Researcher: The target is a bacterial TetR/AcrR family transcriptional regulator C-terminal domain-containing protein: SGDDWCRRARHRCADLHAAVTAYPDGADLVMSMWAFGMGAQAPFVELRDLLIEAGLSAEVAPTAARALLHFVYGHAYDEQSHEHAARSGITPGERAPTDFDTGLDIVLTGISTLPGLAGG

The starting antibody Fv, with heavy (HC) and light (LC) chains each numbered sequentially, is: VH: QVQLVESGGGVVQPGRSLRLSCAASGFLFSHSKMHWVRQAPGKGLEWVALIKKAGNLKYYSDSVKGRFTISRDNSKNTLYLQLKSLRPDDTAVYYCVGSEYSTYERILDHWGQGTLVTVSS VL: DIQMTQSPSSLSASIGDRVTITCRASRHIFFLVNWYQHKPGRAPKLLIYETDYLEAGVPSRFSGSGSGTDFTFTISSLQPEDFATYYCQQYYFSMTAFGGGTKVDIK

In silico complex, binder last:
Amino acid sequence: SGDDWCRRARHRCADLHAAVTAYPDGADLVMSMWAFGMGAQAPFVELRDLLIEAGLSAEVAPTAARALLHFVYGHAYDEQSHEHAARSGITPGERAPTDFDTGLDIVLTGISTLPGLAGG
Amino acid sequence: QVQLVESGGGVVQPGRSLRLSCAASGFLFSHSKMHWVRQAPGKGLEWVALIKKAGNLKYYSDSVKGRFTISRDNSKNTLYLQLKSLRPDDTAVYYCVGSEYSTYERILDHWGQGTLVTVSS
Amino acid sequence: DIQMTQSPSSLSASIGDRVTITCRASRHIFFLVNWYQHKPGRAPKLLIYETDYLEAGVPSRFSGSGSGTDFTFTISSLQPEDFATYYCQQYYFSMTAFGGGTKVDIK
Repeated sequence: SGDDWCRRARHRCADLHAAVTAYPDGADLVMSMWAFGMGAQAPFVELRDLLIEAGLSAEVAPTAARALLHFVYGHAYDEQSHEHAARSGITPGERAPTDFDTGLDIVLTGISTLPGLAGG
Repeated sequence: QVQLVESGGGVVQPGRSLRLSCAASGFLFSHSKMHWVRQAPGKGLEWVALIKKAGNLKYYSDSVKGRFTISRDNSKNTLYLQLKSLRPDDTAVYYCVGSEYSTYERILDHWGQGTLVTVSS
Repeated sequence: DIQMTQSPSSLSASIGDRVTITCRASRHIFFLVNWYQHKPGRAPKLLIYETDYLEAGVPSRFSGSGSGTDFTFTISSLQPEDFATYYCQQYYFSMTAFGGGTKVDIK
């Protein structure tokens, strides 16, 4: 269907989030590896390629794939940093709870407006 | 085997309060998104409220916002719904509904048998 | 707020007939639709999730299709046990809404 890219992207991002948060400090490790250019390329390549397959241009697809990954890893990092501060007895600043599913839907909705994708 | 058992329904007068409970077993309650869904006599299903696994993200339908409060106790595997300022149109069977953790966190796949709330004078 | 318009509100069909029920969303909701069966005196039962994935243990005569705003639920060959009311349900942006339901009566 015209929304197959969205289903595939959504599932991949949820799986990445679960894998990264499966143990303490997983998100910090991933973010640190990215900062030094050492991260695994498979999640980026998979997201980029499924977006191109769905009709997004080769010029824009890398940025859209990164938007998804930045959200996933940043959200996981934020979640785990808050948990870490609490365990260490640090009084963290007041924060509104964050909703991964809603955030992912926001990013996916934005991507869906780009030329070449169904629903855009 | 998965079980969701609602309790706390009954007959109450308008303006009164009621608390519903749902005892859960047979799945990872603490990792599951939980809902309340209701059905008024002769009407279709109406979603009422949702609570995420940590208990700190809650969503309500417009029809109950400000009057109902969803909550959970993961140590007791129990979901709650506090109904305040009840009206006759809140009369319904209230179902406890759970979604096991998965990549599809939005599946309403475990349903209780429901508890009847009747609001009448 | 996303409204789900389900049609028809009721239908009568014979055993063996193909039955088709539709839902239209008030905005694009991608693939985020479930279909439920509800029989009198019983809890609702999930049949189809994510538009077209069949829940475990559900007979293959049930199917779903669609995307975006238009979604279809089909029973390929109606059986006596399929007398029920059927509901679509959307869950885009963590909010949910059910369609108005379709009562299927067996002739």

Modeller: All structures and outcomes here are computed predictions, untested by experiment.

Researcher: LC F30, in CDR-L1, rests against target D3, C6 and S112. What does F30E do?

Modeller: It is expected to reduce affinity sharply, and no reliable binding pose emerges. Glutamate probably fails to replace the ring's packing while bringing negative charge near target D3.

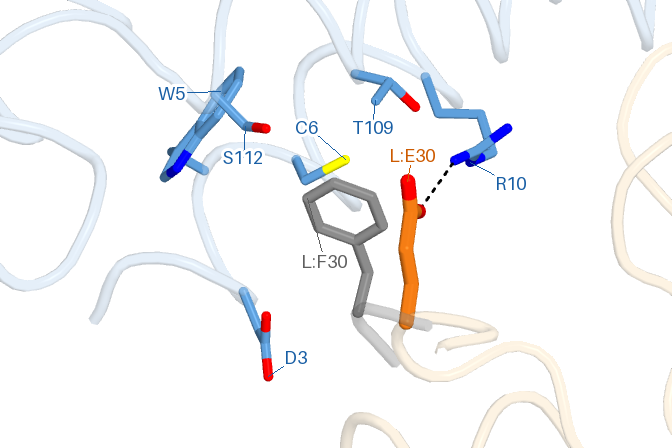
LC F30E near target D3, C6 and S112, with the old side chain gray, the new one orange and target residues blue. Only one of the repeated predictions is pictured each time, with dashes for its possible hydrogen bonds; the text follows the consensus of the predictions, so the two can differ.

Researcher: What about HC E105S with LC H28R? HC E105, in CDR-H3, has no consistent target contact, and LC H28 hydrogen-bonds to target D3.

Modeller: The pair is a predicted gain and becomes the parent. LC R28 forms a salt bridge with target D3, HC S105 grazes target R10, and the HC Y104 backbone gains a hydrogen bond to that arginine. Charge pairing may contribute, but neither edit can be credited alone.

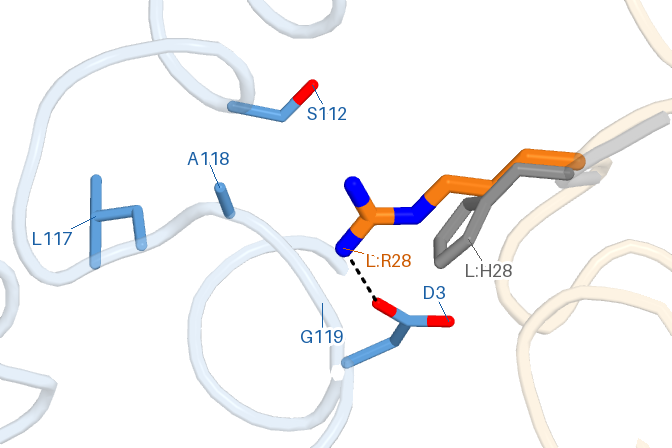
LC H28R beside target D3, S112 and L117.

Researcher: LC Y92, in CDR-L3, hydrogen-bonds to target T109. How does Y92F fare?

Modeller: It is predicted to be harmless, without improving on the parent. The hydrogen bond goes and the ring lies against target D105, so the hydroxyl seems dispensable.

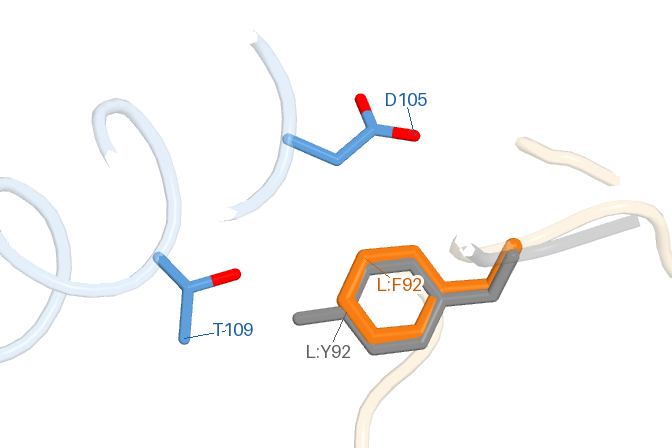
LC Y92F with target D105 and T109.

Researcher: Take HC K52D with LC E50P. In CDR-H2, K52 forms salt bridges with target D99 and D101. In CDR-L2, E50 hydrogen-bonds to target H11 and, through its backbone, to R7.

Modeller: That mutant is a large predicted loss, with no dependable pose. Aspartate would face two like charges, and proline restricts the backbone and lacks glutamate's polar group. Either could be responsible.

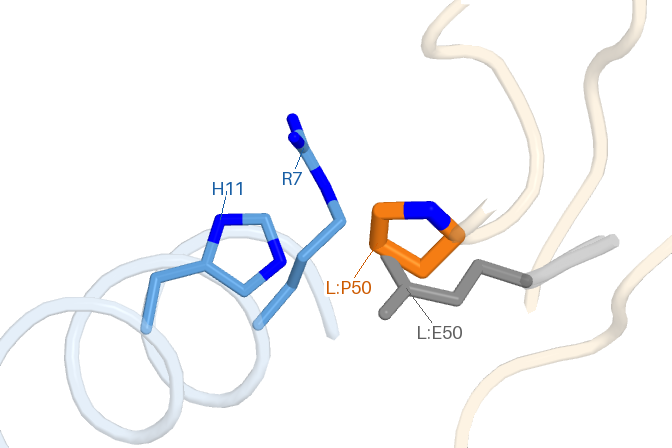
LC E50P with target R7 and H11.

Researcher: HC N56 sits against target P97. What happens with N56E?

Modeller: Predicted affinity hardly moves, so the parent stays. Glutamate only brushes the proline, suggesting a peripheral contact. HC Y104 loses its backbone bond to target R10 at no evident cost.

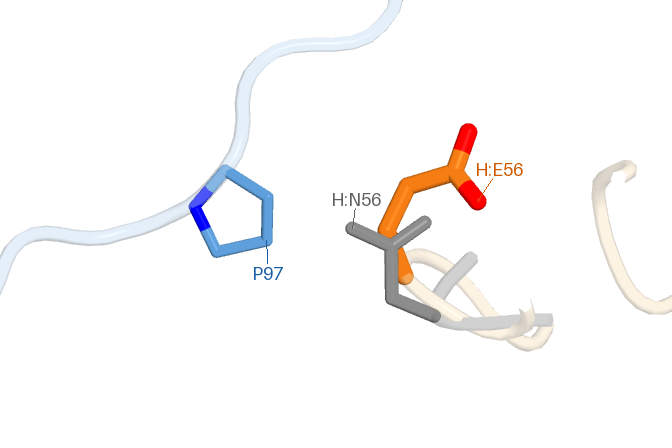
HC N56E next to target P97.

Researcher: LC F31 packs against target C6, R7 and R10. And F31D?

Modeller: It is expected neither to help nor to hurt. Aspartate hydrogen-bonds to target S1 and touches the like-charged D3, while LC E50 gains packing on target R7. The new contacts may offset the lost ring.

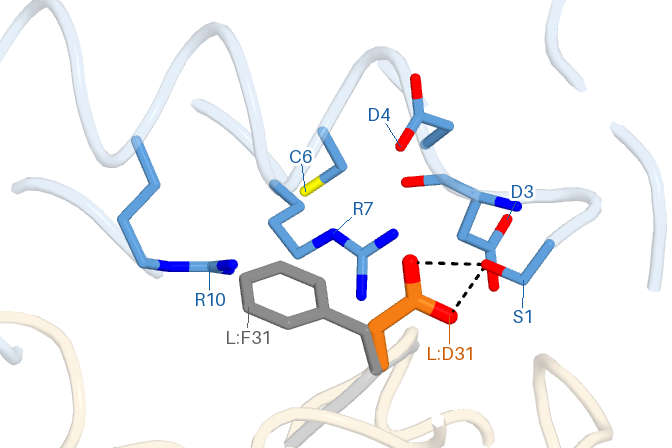
LC F31D among target S1, D3, C6, R7 and R10.

Researcher: Suppose that same ring gives way to a methyl group, with LC F31A?

Modeller: This is predicted to be harmless too, and the parent keeps F31. Alanine still touches target R7, and HC T103 picks up target A14, though LC Y53 loses its hydrogen bond to R7. Despite its contacts, the ring appears optional.

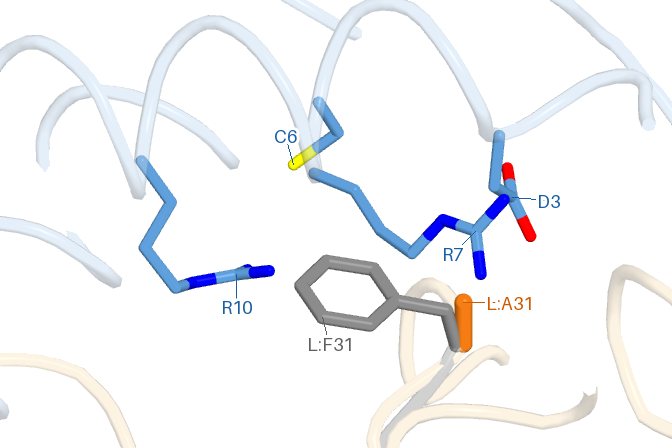
LC F31A near target C6, R7 and R10.

Researcher: How about LC F30H, at the ring covering target D3, C6 and S112?

Modeller: That is expected to hurt. Histidine merely skims target D3, T109, S112 and G119, and the neighboring LC R28 loses its salt bridge. A smaller, more polar ring probably fits this surface less well.

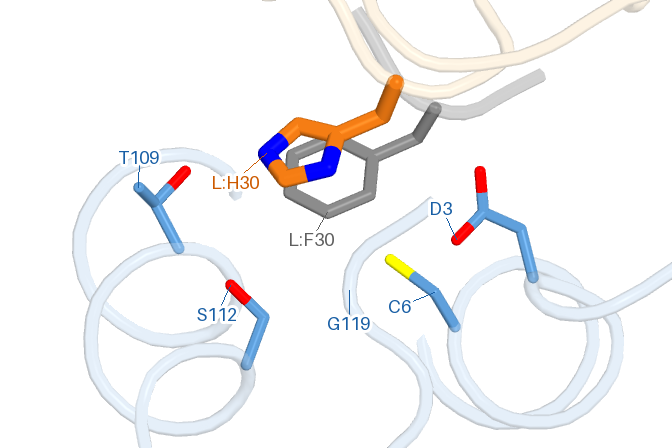
LC F30H with target D3, C6, T109, S112 and G119.

Researcher: HC L57 lies along target loop residues P97, T98 and D99, and LC Y92 bonds to target T109. What if HC L57I accompanies LC Y92D?

Modeller: Together they are expected to reduce affinity greatly. Isoleucine keeps P97 and D99 but misses T98, aspartate makes no lasting contact, and LC F93 loses its backbone bond to target D105. Since Y92F is tolerated, the missing ring or the added charge near D105 may matter, though the isoleucine could share the blame.

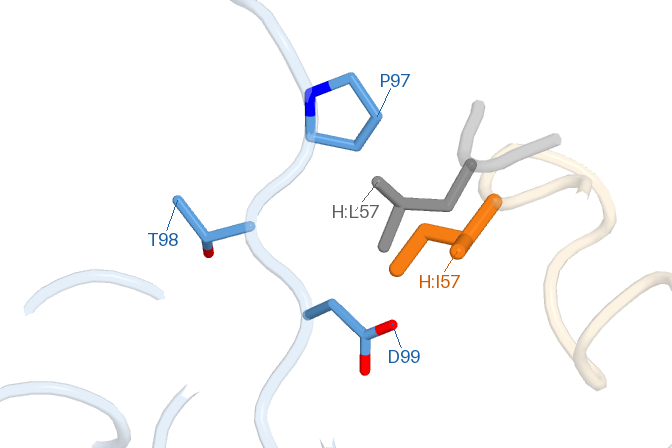
HC L57I along target P97, T98 and D99.

Researcher: HC R106, in CDR-H3, sits close to target R10. What does R106T do?

Modeller: It is expected to enhance affinity and is carried forward. Threonine has no regular target contact, so relief of repulsion between the arginines is a likely reason. HC Y104 also leaves target H11, packs against H17, and hydrogen-bonds to H17 and the A14 backbone.

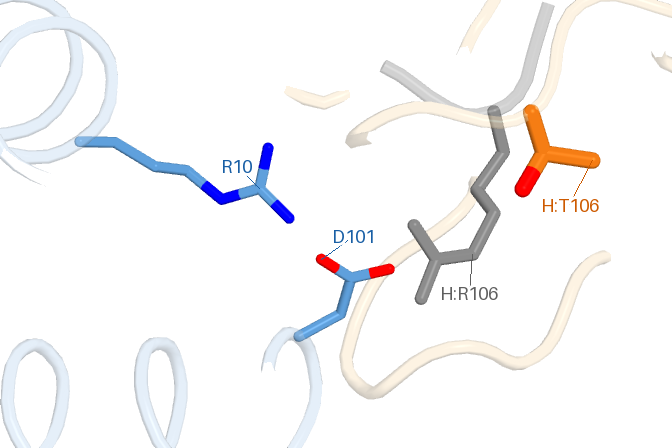
HC R106T with target R10 and D101.

Researcher: LC Y53 both packs against and hydrogen-bonds to target R7. What about Y53S?

Modeller: Neither a gain nor a loss is predicted, and the parent stands. Serine scarcely reaches R7, but LC E50 forms a salt bridge with it, perhaps compensating. HC Y104 sheds some contacts with target A14, H17 and A18.

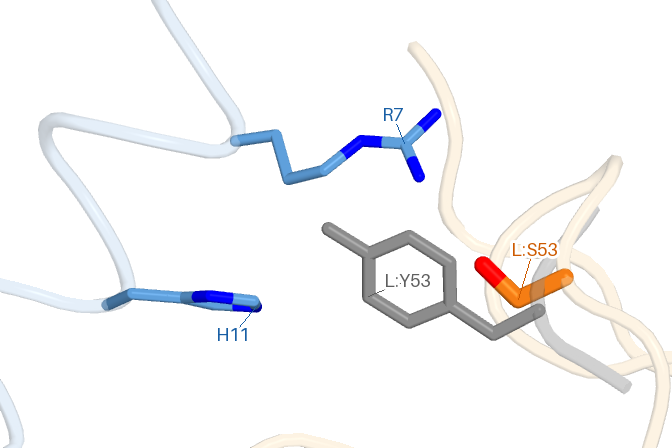
LC Y53S near target R7 and H11.

Researcher: And LC E50T, where the glutamate bonds to target H11 and its backbone to target R7?

Modeller: This one is predicted to be very harmful. Threonine keeps the backbone bond and packs against R7, but the H11 bond disappears, and HC Y104 loses target H17. Glutamate's reach and charge probably suit this basic patch.

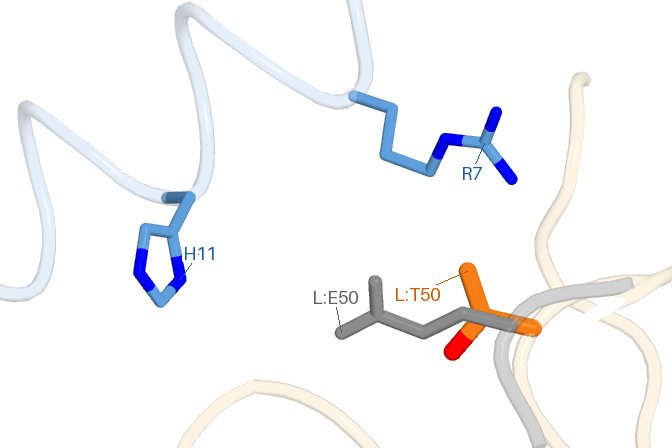
LC E50T with target R7 and H11.

Researcher: Consider HC L57F with LC L32D. The HC leucine covers target P97 through D99, and the LC leucine touches target R10.

Modeller: The result is a large predicted loss. Phenylalanine gives up P97, and although aspartate forms a salt bridge with R10, HC Y104 loses hydrogen bonds to target R10, A14 and H17. The edits cannot be separated, but a new salt bridge evidently guarantees nothing.

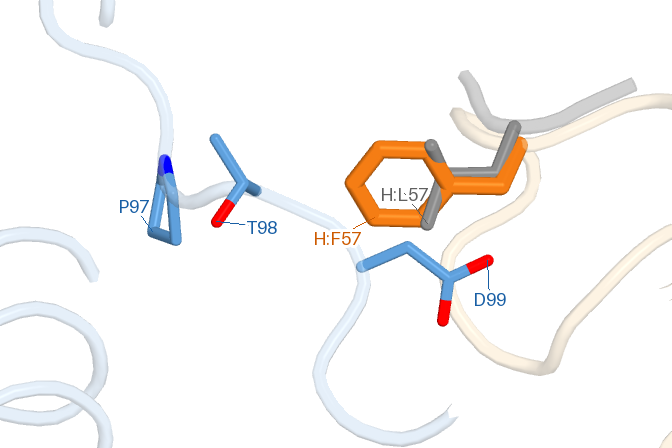
HC L57F beside target P97, T98 and D99.

Researcher: What does HC L57D do alone, replacing the leucine on that same target loop?

Modeller: It is expected to reduce affinity. Aspartate makes only glancing contact with target T98 and D99, and LC S94 loses a bond to the target T102 backbone. Lost nonpolar packing and a negative charge beside D99 are plausible causes.

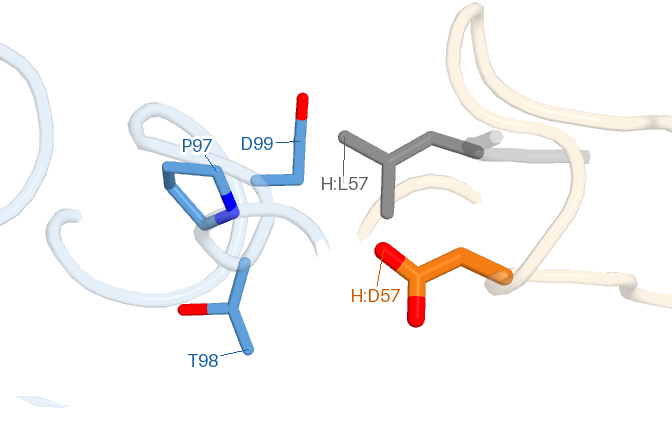
HC L57D against target P97, T98 and D99.

Researcher: In the current parent, LC F30 touches target D3, C6, T109 and S112. How does F30W compare?

Modeller: Tryptophan is predicted to be harmful. It retains all but T109, while HC Y104 loses its hold on target H17. Taken with glutamate and histidine, this suggests the site favors phenylalanine's size as well as its nonpolar character.

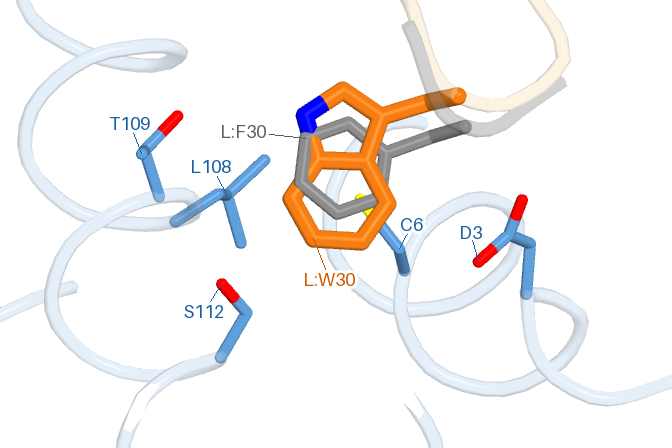
LC F30W with target D3, C6, T109 and S112.

Researcher: LC F93, in CDR-L3, packs against target D105 and I106, and its backbone hydrogen-bonds to D105. What about F93L?

Modeller: Leucine is expected to help, and this mutant becomes the parent. Both D105 contacts remain, while the I106 contact goes, as does the LC S94 bond to the target T102 backbone. The smaller side chain might fit more easily, but the contacts do not explain the gain.

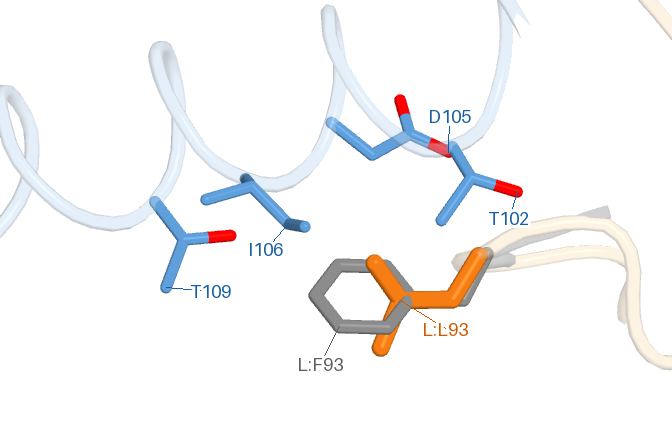
LC F93L near target T102, D105 and I106.

Researcher: And LC F31W, at the ring lying on target C6, R7 and R10?

Modeller: That is expected to hurt badly. Tryptophan touches the same residues, but LC framework residues S67 and G68 lose target D3. Since alanine and aspartate are tolerated, excess bulk probably displaces the neighboring contacts.

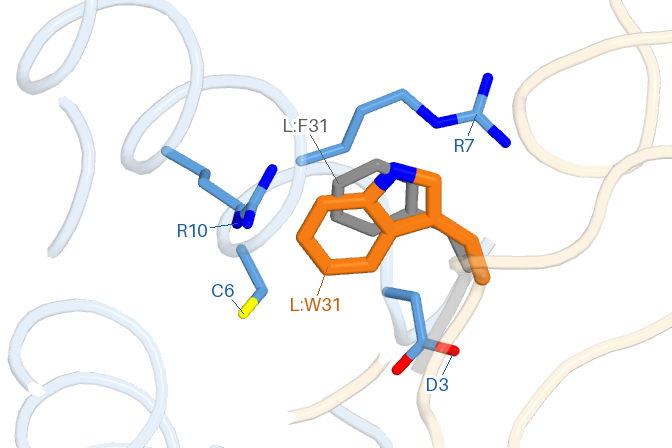
LC F31W with target D3, C6, R7 and R10.

Researcher: Which design is best overall?

Modeller: The one carrying HC E105S and R106T with LC H28R and F93L. It is a large predicted gain over the start, with a confidently modelled interface: VH: QVQLVESGGGVVQPGRSLRLSCAASGFLFSHSKMHWVRQAPGKGLEWVALIKKAGNLKYYSDSVKGRFTISRDNSKNTLYLQLKSLRPDDTAVYYCVGSEYSTYSTILDHWGQGTLVTVSS VL: DIQMTQSPSSLSASIGDRVTITCRASRRIFFLVNWYQHKPGRAPKLLIYETDYLEAGVPSRFSGSGSGTDFTFTISSLQPEDFATYYCQQYYLSMTAFGGGTKVDIK

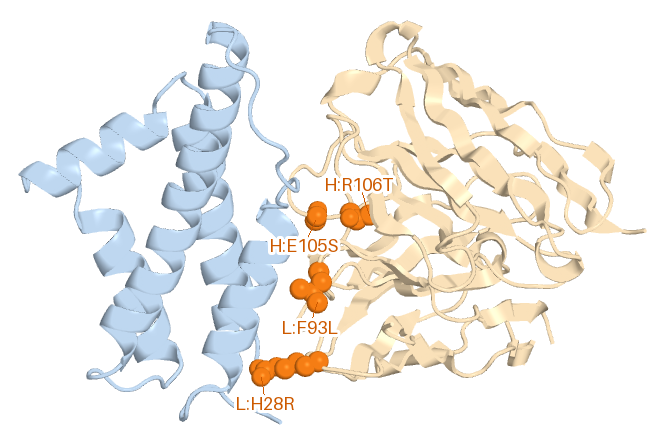
The final complex, with the target pale blue, the binder pale orange and side chains that differ from the start as orange spheres.

Researcher: What does this target want from a binder?

Modeller: Along the target's N-terminal helix, the predictions favor phenylalanine at LC 30 against C6, glutamate at LC 50 reaching H11, and a neutral residue rather than arginine at HC 106 near R10. HC Y104 covers target A14, H17 and A18, though no mutant replaces it.

Facing the target's acidic residues, they favor leucine at HC 57 on the P97 to D99 loop, leucine at LC 93 against D105, and probably an aromatic ring at LC 92. Positive charges at LC 28, by target D3, and HC 52, by target D99 and D101, look suitable, but that evidence comes from paired edits.

HC 56 and LC 53 tolerate the changes tried, and LC 31 accepts smaller side chains. The predictions argue against tryptophan at LC 30 or 31, polar replacements at LC 30, aspartate at HC 57, and losing the glutamate at LC 50.